# Minibinder mutations against a Bacillota DUF2577 domain-containing protein

Target sequence: MADLVEALKQLSAETGAGLNPVIIATGVVVSVDPLKIQIDQKTTLLELMLRLTNAVKDHTTEVVIPPVVDSNGDYSSGTYTITIKNGLKIGESVFMIRDQGGQKYTVIDRT

Starting minibinder: SDYLAGLSADEQRFYTAAVIFLVIMEKRGLPEETFQERADELGRIVGVPPERVEEVARRARARFEELRRQ

Modelled complex:
Amino acid sequence: MADLVEALKQLSAETGAGLNPVIIATGVVVSVDPLKIQIDQKTTLLELMLRLTNAVKDHTTEVVIPPVVDSNGDYSSGTYTITIKNGLKIGESVFMIRDQGGQKYTVIDRT
Amino acid sequence: SDYLAGLSADEQRFYTAAVIFLVIMEKRGLPEETFQERADELGRIVGVPPERVEEVARRARARFEELRRQ
Repeated sequence: MADLVEALKQLSAETGAGLNPVIIATGVVVSVDPLKIQIDQKTTLLELMLRLTNAVKDHTTEVVIPPVVDSNGDYSSGTYTITIKNGLKIGESVFMIRDQGGQKYTVIDRT
Repeated sequence: SDYLAGLSADEQRFYTAAVIFLVIMEKRGLPEETFQERADELGRIVGVPPERVEEVARRARARFEELRRQ
């Protein structure tokens, strides 16, 4: 089974010299309103430095129920809006991609 | 060989993120079919063209399988 720390080490060694050699960051959520993610002992990312994917935030999506005929012969179909509660909680660990400018991090998912 | 050295900077970022996501998916027991949709999303975030996403994601999966065997 692959270990996250070992994978990060091996991939760091494989990236080209002089290109964003540390492109994956991991961190722990230390606040959720406002959102803060601590990535090391001296660095905490603030909400303005973060971009969230749907995997780590509450969001809505639409689901389509395919057409069916009920027991009365009536045609039934619909599009429904559901809320997915993916919001981060204090203590959760995440991994993130650092942008090319190093100013923003995109939070991809929990580790 | 050195596949990563031939990639653009954005493709390297995508590849690395994809391999790490596969490690995390295995650890968390996420369904295999989750990968392709997330890879497409990662490609859009990073700025990798869809046709390149398919190729680079395939190579990321191959690299993940190598790491798994270690």

All structures and binding effects here are computed, and only experiments could confirm them.

## Step 1: I20L

I20L is predicted to bind more weakly than the starting design, our first baseline. On binder helix 2, I20 sits against the target's hydrophobic L4, A7, L8, L11 and F95. Leucine reaches target I24 but loses L11 and F95. The two side chains are the same size, so branching probably matters here.

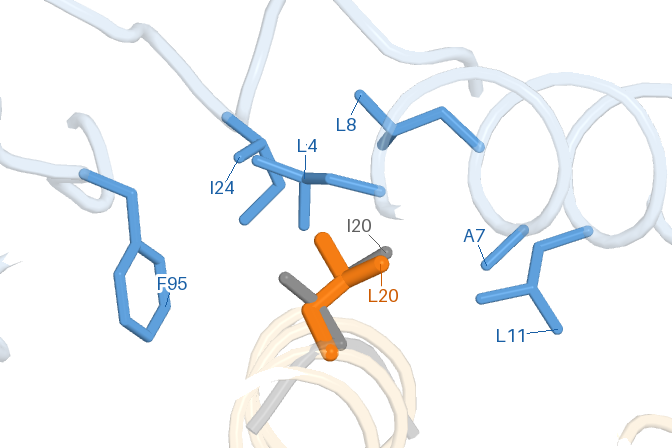
I20L beside target L4, A7, L8, L11, I24 and F95, with the old side chain gray, the new one orange and target residues blue. Here and below, any dashes link polar atoms that lie close in one sampled model; the text counts only contacts that most of the models share.

## Step 2: R28K+L42D

With R28K+L42D, the design is predicted to bind far worse, and no reliable pose emerges. Binder R28, on helix 2, normally forms a salt bridge with target D109 and a hydrogen bond to the target's R110 backbone. Binder L42, on helix 3, contacts target I108. Lysine offers fewer hydrogen-bonding options, while aspartate puts charge in a greasy spot. Either could be responsible.

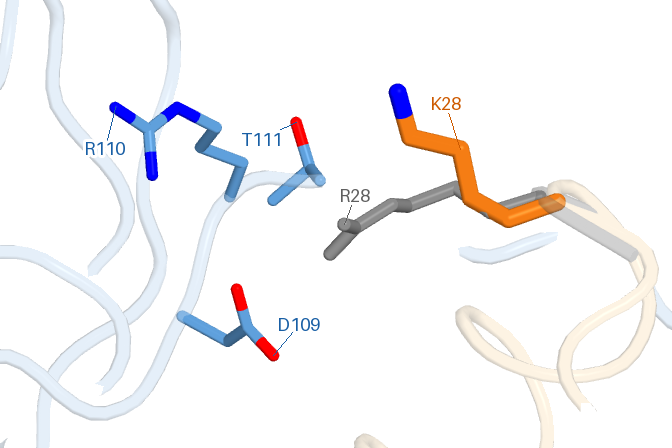
R28K near target D109, R110 and T111, with the variant overlaid on the earlier pose.

## Step 3: R13V+A17L

Predicted binding is much weaker for R13V+A17L, both on helix 2. Binder R13 lies against target I23, D99 and Q100 and hydrogen-bonds to the target's R98 backbone, whereas valine only grazes target N20. Leucine at 17 adds target I24 and F95 to alanine's contact with I97, but binder D10 loses its hydrogen bond to target Q100. Lost polar contacts or crowding could explain the drop.

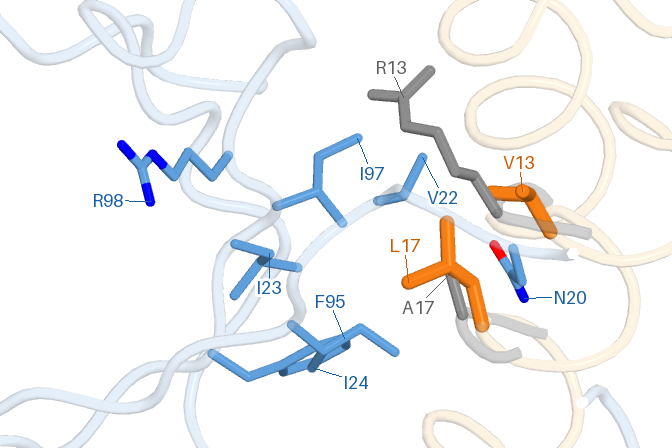
R13V+A17L with target N20, I23, I24, F95, I97 and R98.

## Step 4: I24M

The I24M variant is predicted to bind worse. Methionine at this helix 2 position meets the same target residues as isoleucine (L4, F95 and T111), and binder Y15 even gains a hydrogen bond to target E14. The contacts don't explain the decline.

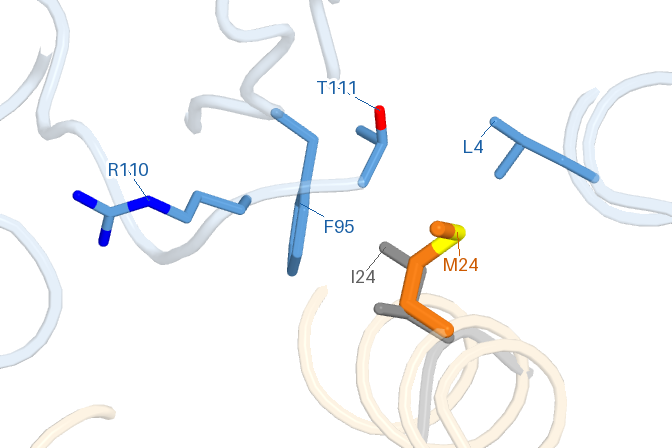
I24M among target L4, F95, R110 and T111.

## Step 5: V46F

V46F is predicted to bind more tightly and becomes the baseline. On helix 3, valine hardly reaches target I97, while phenylalanine rests on both I97 and T106. The ring plausibly fills spare room over these strand residues.

The pose also shifts. Binder T16 gains target V22 and I97, and binder A17 gains target I108. Hydrogen bonds from binder D10 to target Q100 and from binder R13 to the target's R98 backbone disappear, so added packing seems to outweigh them.

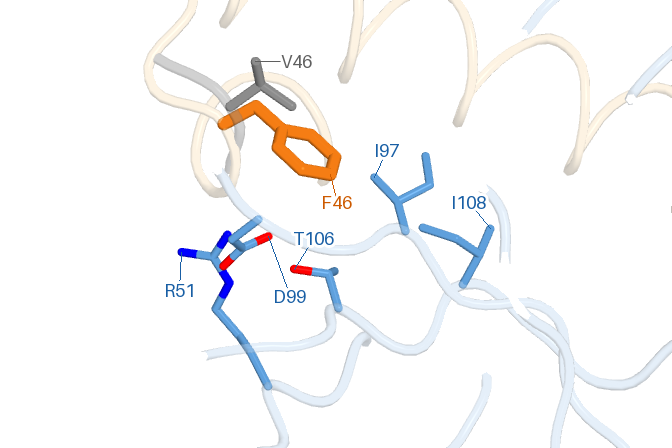
V46F with target R51, I97, D99, T106 and I108.

## Step 6: L67I

L67I leaves predicted binding about the same. Leucine on helix 4 contacts target A7, which isoleucine only brushes, suggesting that this contact contributes little. The baseline keeps leucine.

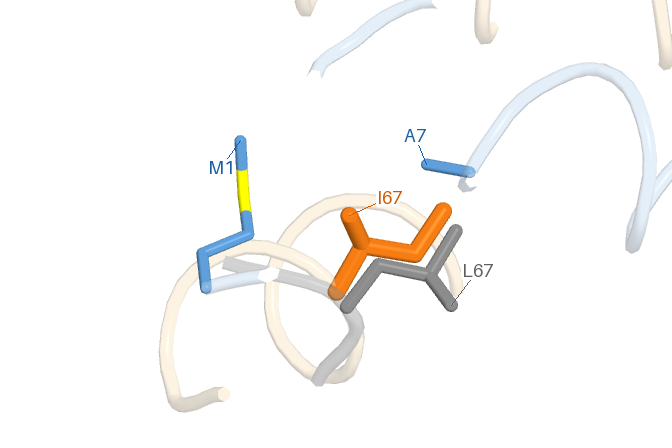
L67I near target M1 and A7.

## Step 7: A5F

A5F is predicted to bind about as well as the baseline and is not kept. Alanine on helix 1 skims target E14, and phenylalanine finds no lasting partner. Binder Y3 takes over from binder L4 against target E14, which looks like an even trade.

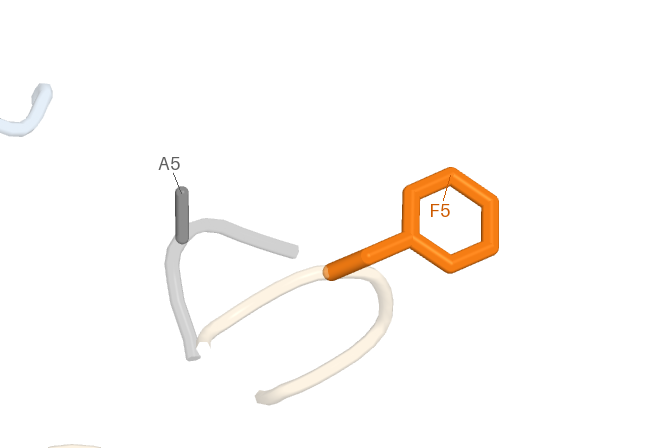
A5F with the old binder overlaid on the new pose and no target residue close enough to draw.

## Step 8: Y15D+I45A

Together, Y15D+I45A are predicted to bind far more weakly. On helix 2, aspartate gives up tyrosine's contact with target L11, and binder T16 and V19 lose L11 too. On helix 3, alanine keeps the backbone hydrogen bond to target R51 but loses isoleucine's packing against R51 and T53. Both mutations strip away nonpolar surface, so neither can be singled out.

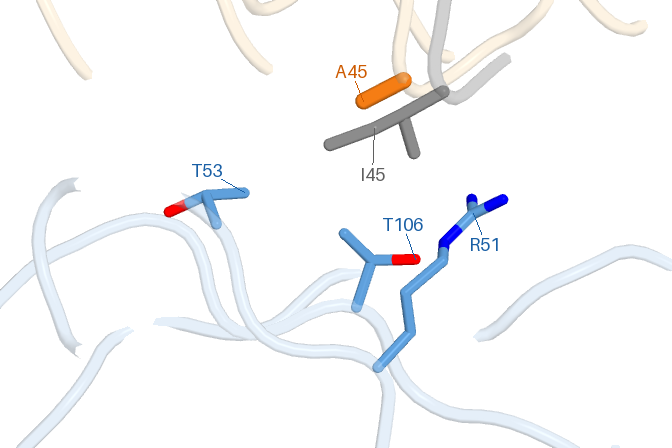
I45A beside target R51, T53 and T106.

## Step 9: R63N

R63N makes little difference to predicted binding. It removes a salt bridge between binder helix 4 and target E14, leaving an asparagine that just grazes target L11. The bridge appears dispensable, perhaps because water competes for both charges. R63 stays in the baseline.

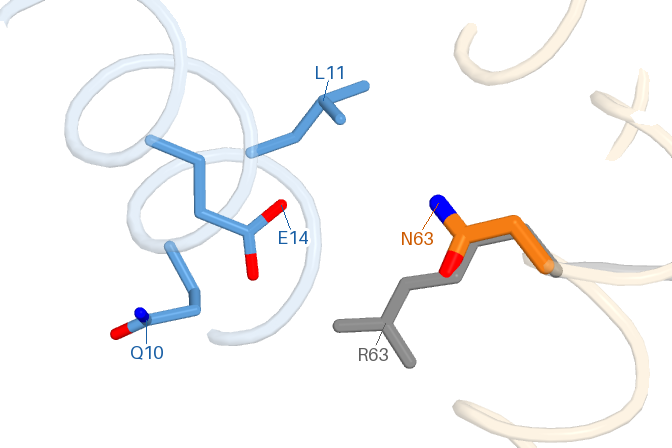
R63N with target Q10, L11 and E14.

## Step 10: L67F+R68Q

The helix 4 pair L67F+R68Q is predicted to bind much like the baseline, which stays. Phenylalanine keeps target A7 and adds L11, while neither arginine nor glutamine at 68 holds a contact. The extra packing brings no evident net gain.

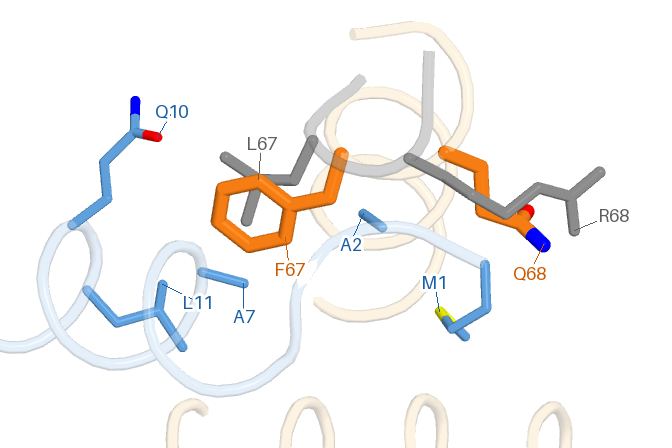
L67F+R68Q near target M1, A2, A7, Q10 and L11.

## Step 11: Q12I+V23W

Predicted binding is roughly unchanged with Q12I+V23W, so neither is adopted. Along helix 2, isoleucine adds target V22 to glutamine's contact with T15, and tryptophan spreads from target L4 onto D3 and A7. Binder I20 loses target I108, however, which may offset those gains.

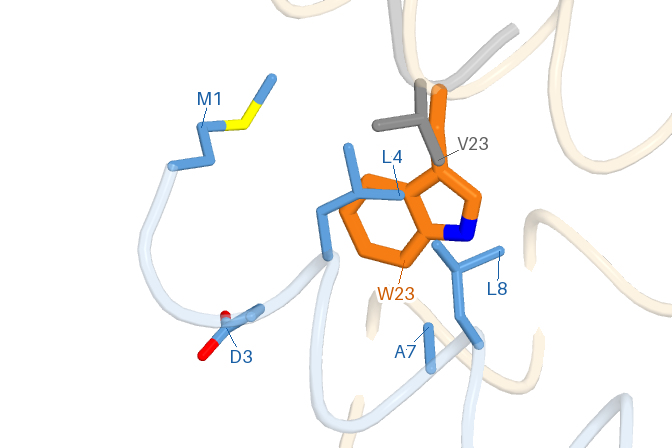
V23W against target M1, D3, L4, A7 and L8.

## Step 12: I24K

I24K is predicted to bind about equally well and is left out. Lysine loses isoleucine's contact with target F95, stays against D109, and hydrogen-bonds to the target backbone at R110 and T111. Polar contacts at the target's C-terminus may compensate for lost packing, an option methionine lacks.

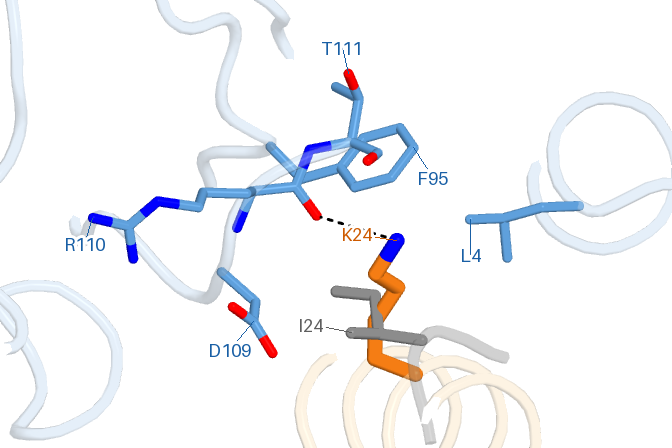
I24K with target L4, F95, D109, R110 and T111.

## Step 13: I20V+R68L

I20V+R68L is predicted to bind better, and both mutations join V46F in the baseline. The smaller valine keeps target I24, F95 and I108 while giving up L8 and I97. Leucine at 68 settles on target D3 and L4, where arginine has no stable contact.

Binder F21, E26 and K27 also gain target I108, L4 and M1, respectively. Helix 2 may be seating more comfortably, though this step cannot divide the credit between the mutations.

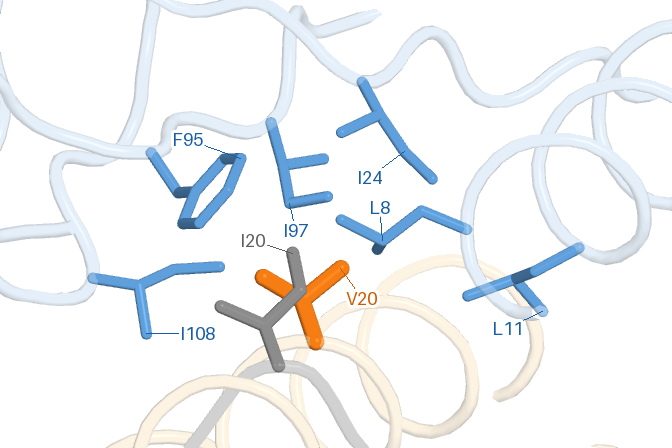
I20V among target L8, L11, I24, F95, I97 and I108.

## Step 14: V20A

With V20A, the binder is predicted to bind much more weakly. Alanine retains target F95 but loses I24 and I108, and binder T16 comes off target I97. A lone methyl group probably leaves this hydrophobic site underfilled.

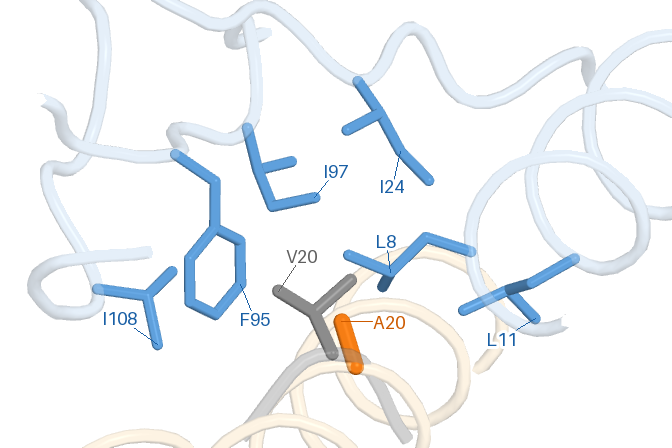
V20A with target L8, L11, I24, F95, I97 and I108.

## Step 15: R13V

On its own, R13V is predicted to bind about the same, and arginine stays. Valine keeps target V22 and exchanges the hydrogen bond to Q100 for packing on D99. This casts suspicion on A17L in step 3, but only tentatively, because R13 has different contacts in that earlier pose.

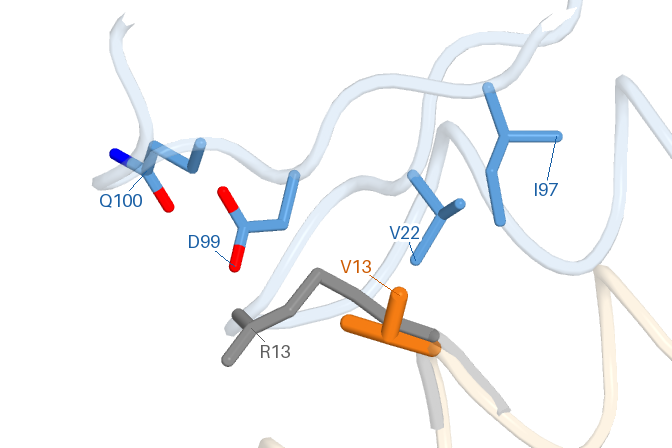
R13V near target V22, I97, D99 and Q100.

## Step 16: V23L+E41Q

The V23L+E41Q design is predicted to bind far worse. Leucine on helix 2 adds target A7 to valine's L4 and L8. Glutamine on helix 3 keeps glutamate's contacts with target T53 and N54 and adds a hydrogen bond to N54. Binder E26 and F64 both lose target L4, though. That loss or the missing negative charge might matter, but the contacts offer no clear explanation.

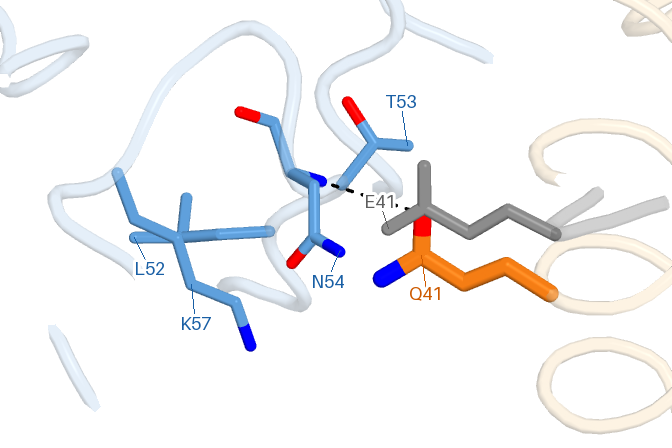
E41Q beside target L52, T53, N54 and K57.

## Step 17: L42Q

L42Q is predicted to bind far more weakly. Leucine only skims target T53, and glutamine only skims I108. Elsewhere, binder V20 loses target I108 and binder T16 loses target I97. L42 may therefore support the binder's own helix packing, which would also fit the result with aspartate in step 2.

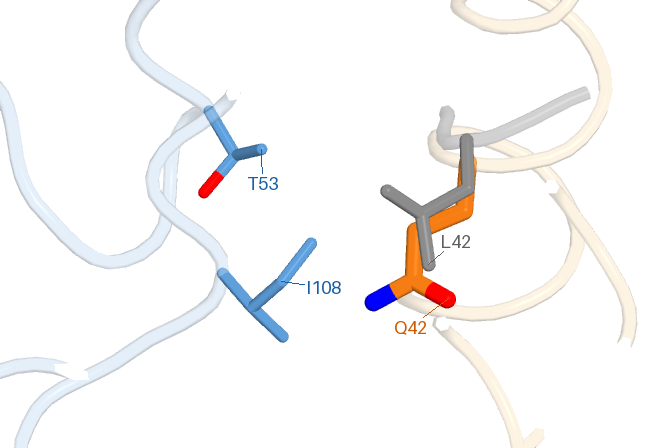
L42Q near target T53 and I108.

## Step 18: V20I

Restoring isoleucine with V20I is predicted to bind worse. It adds target I97 to valine's contacts, but binder F21 loses target I108, binder R38 loses target T53, and binder F64 loses target L4. The extra carbon may nudge neighbors out of place. Since L68 is present in both designs, valine itself helps here, while the contribution of R68L alone remains untested.

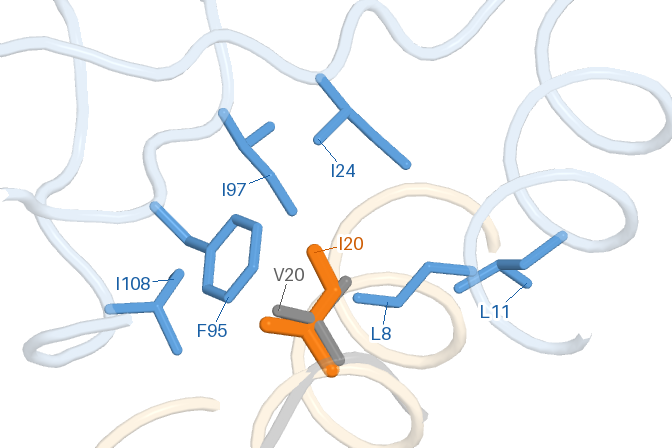
V20I among target L8, L11, I24, F95, I97 and I108.

## What this target wants from a binder

The best design is the step 13 baseline, I20V+V46F+R68L, which is predicted to bind far more tightly than the start.

Final sequence: SDYLAGLSADEQRFYTAAVVFLVIMEKRGLPEETFQERADELGRIFGVPPERVEEVARRARARFEELLRQ

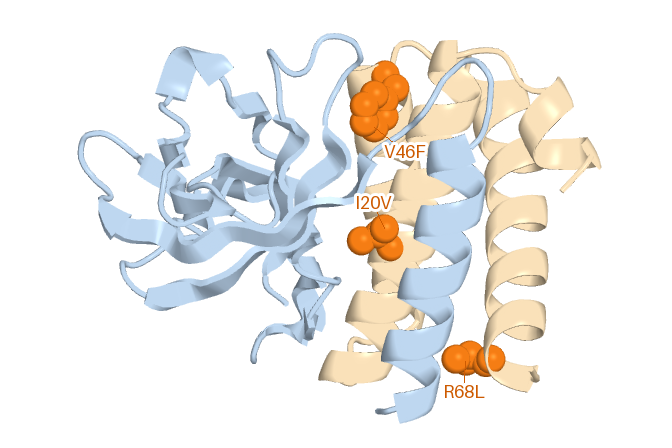
The final complex, with the target pale blue, the binder pale orange and side chains that differ from the start as orange spheres.

The predictions favor well-fitted hydrophobic packing on the target's strand residues I24, F95, I97, T106 and I108. Binder position 20 does best with valine: alanine seems too small and isoleucine too large, while leucine trails isoleucine in the starting design. Position 46 benefits from an aromatic ring over target I97 and T106. Binder T16, A17 and F21 complete this patch, while V19, V23, F64 and L68 cover the target's N-terminal helix.

Around that patch, the modelled interface uses binder R28 against target D109, E41 against target N54, and I45 against target R51. These are sensible to keep, as is Y15, although each is changed only as part of a pair. Position 42 favors leucine despite little direct contact, and position 24 accepts isoleucine or lysine.

The predictions argue against polar residues at 42, methionine at 24 and possibly bulk at 17. Substitutions at 5, 63 and 67, and at 13 in the final pose, change little. Above all, they favor a side chain that fits over one that simply touches more of the target.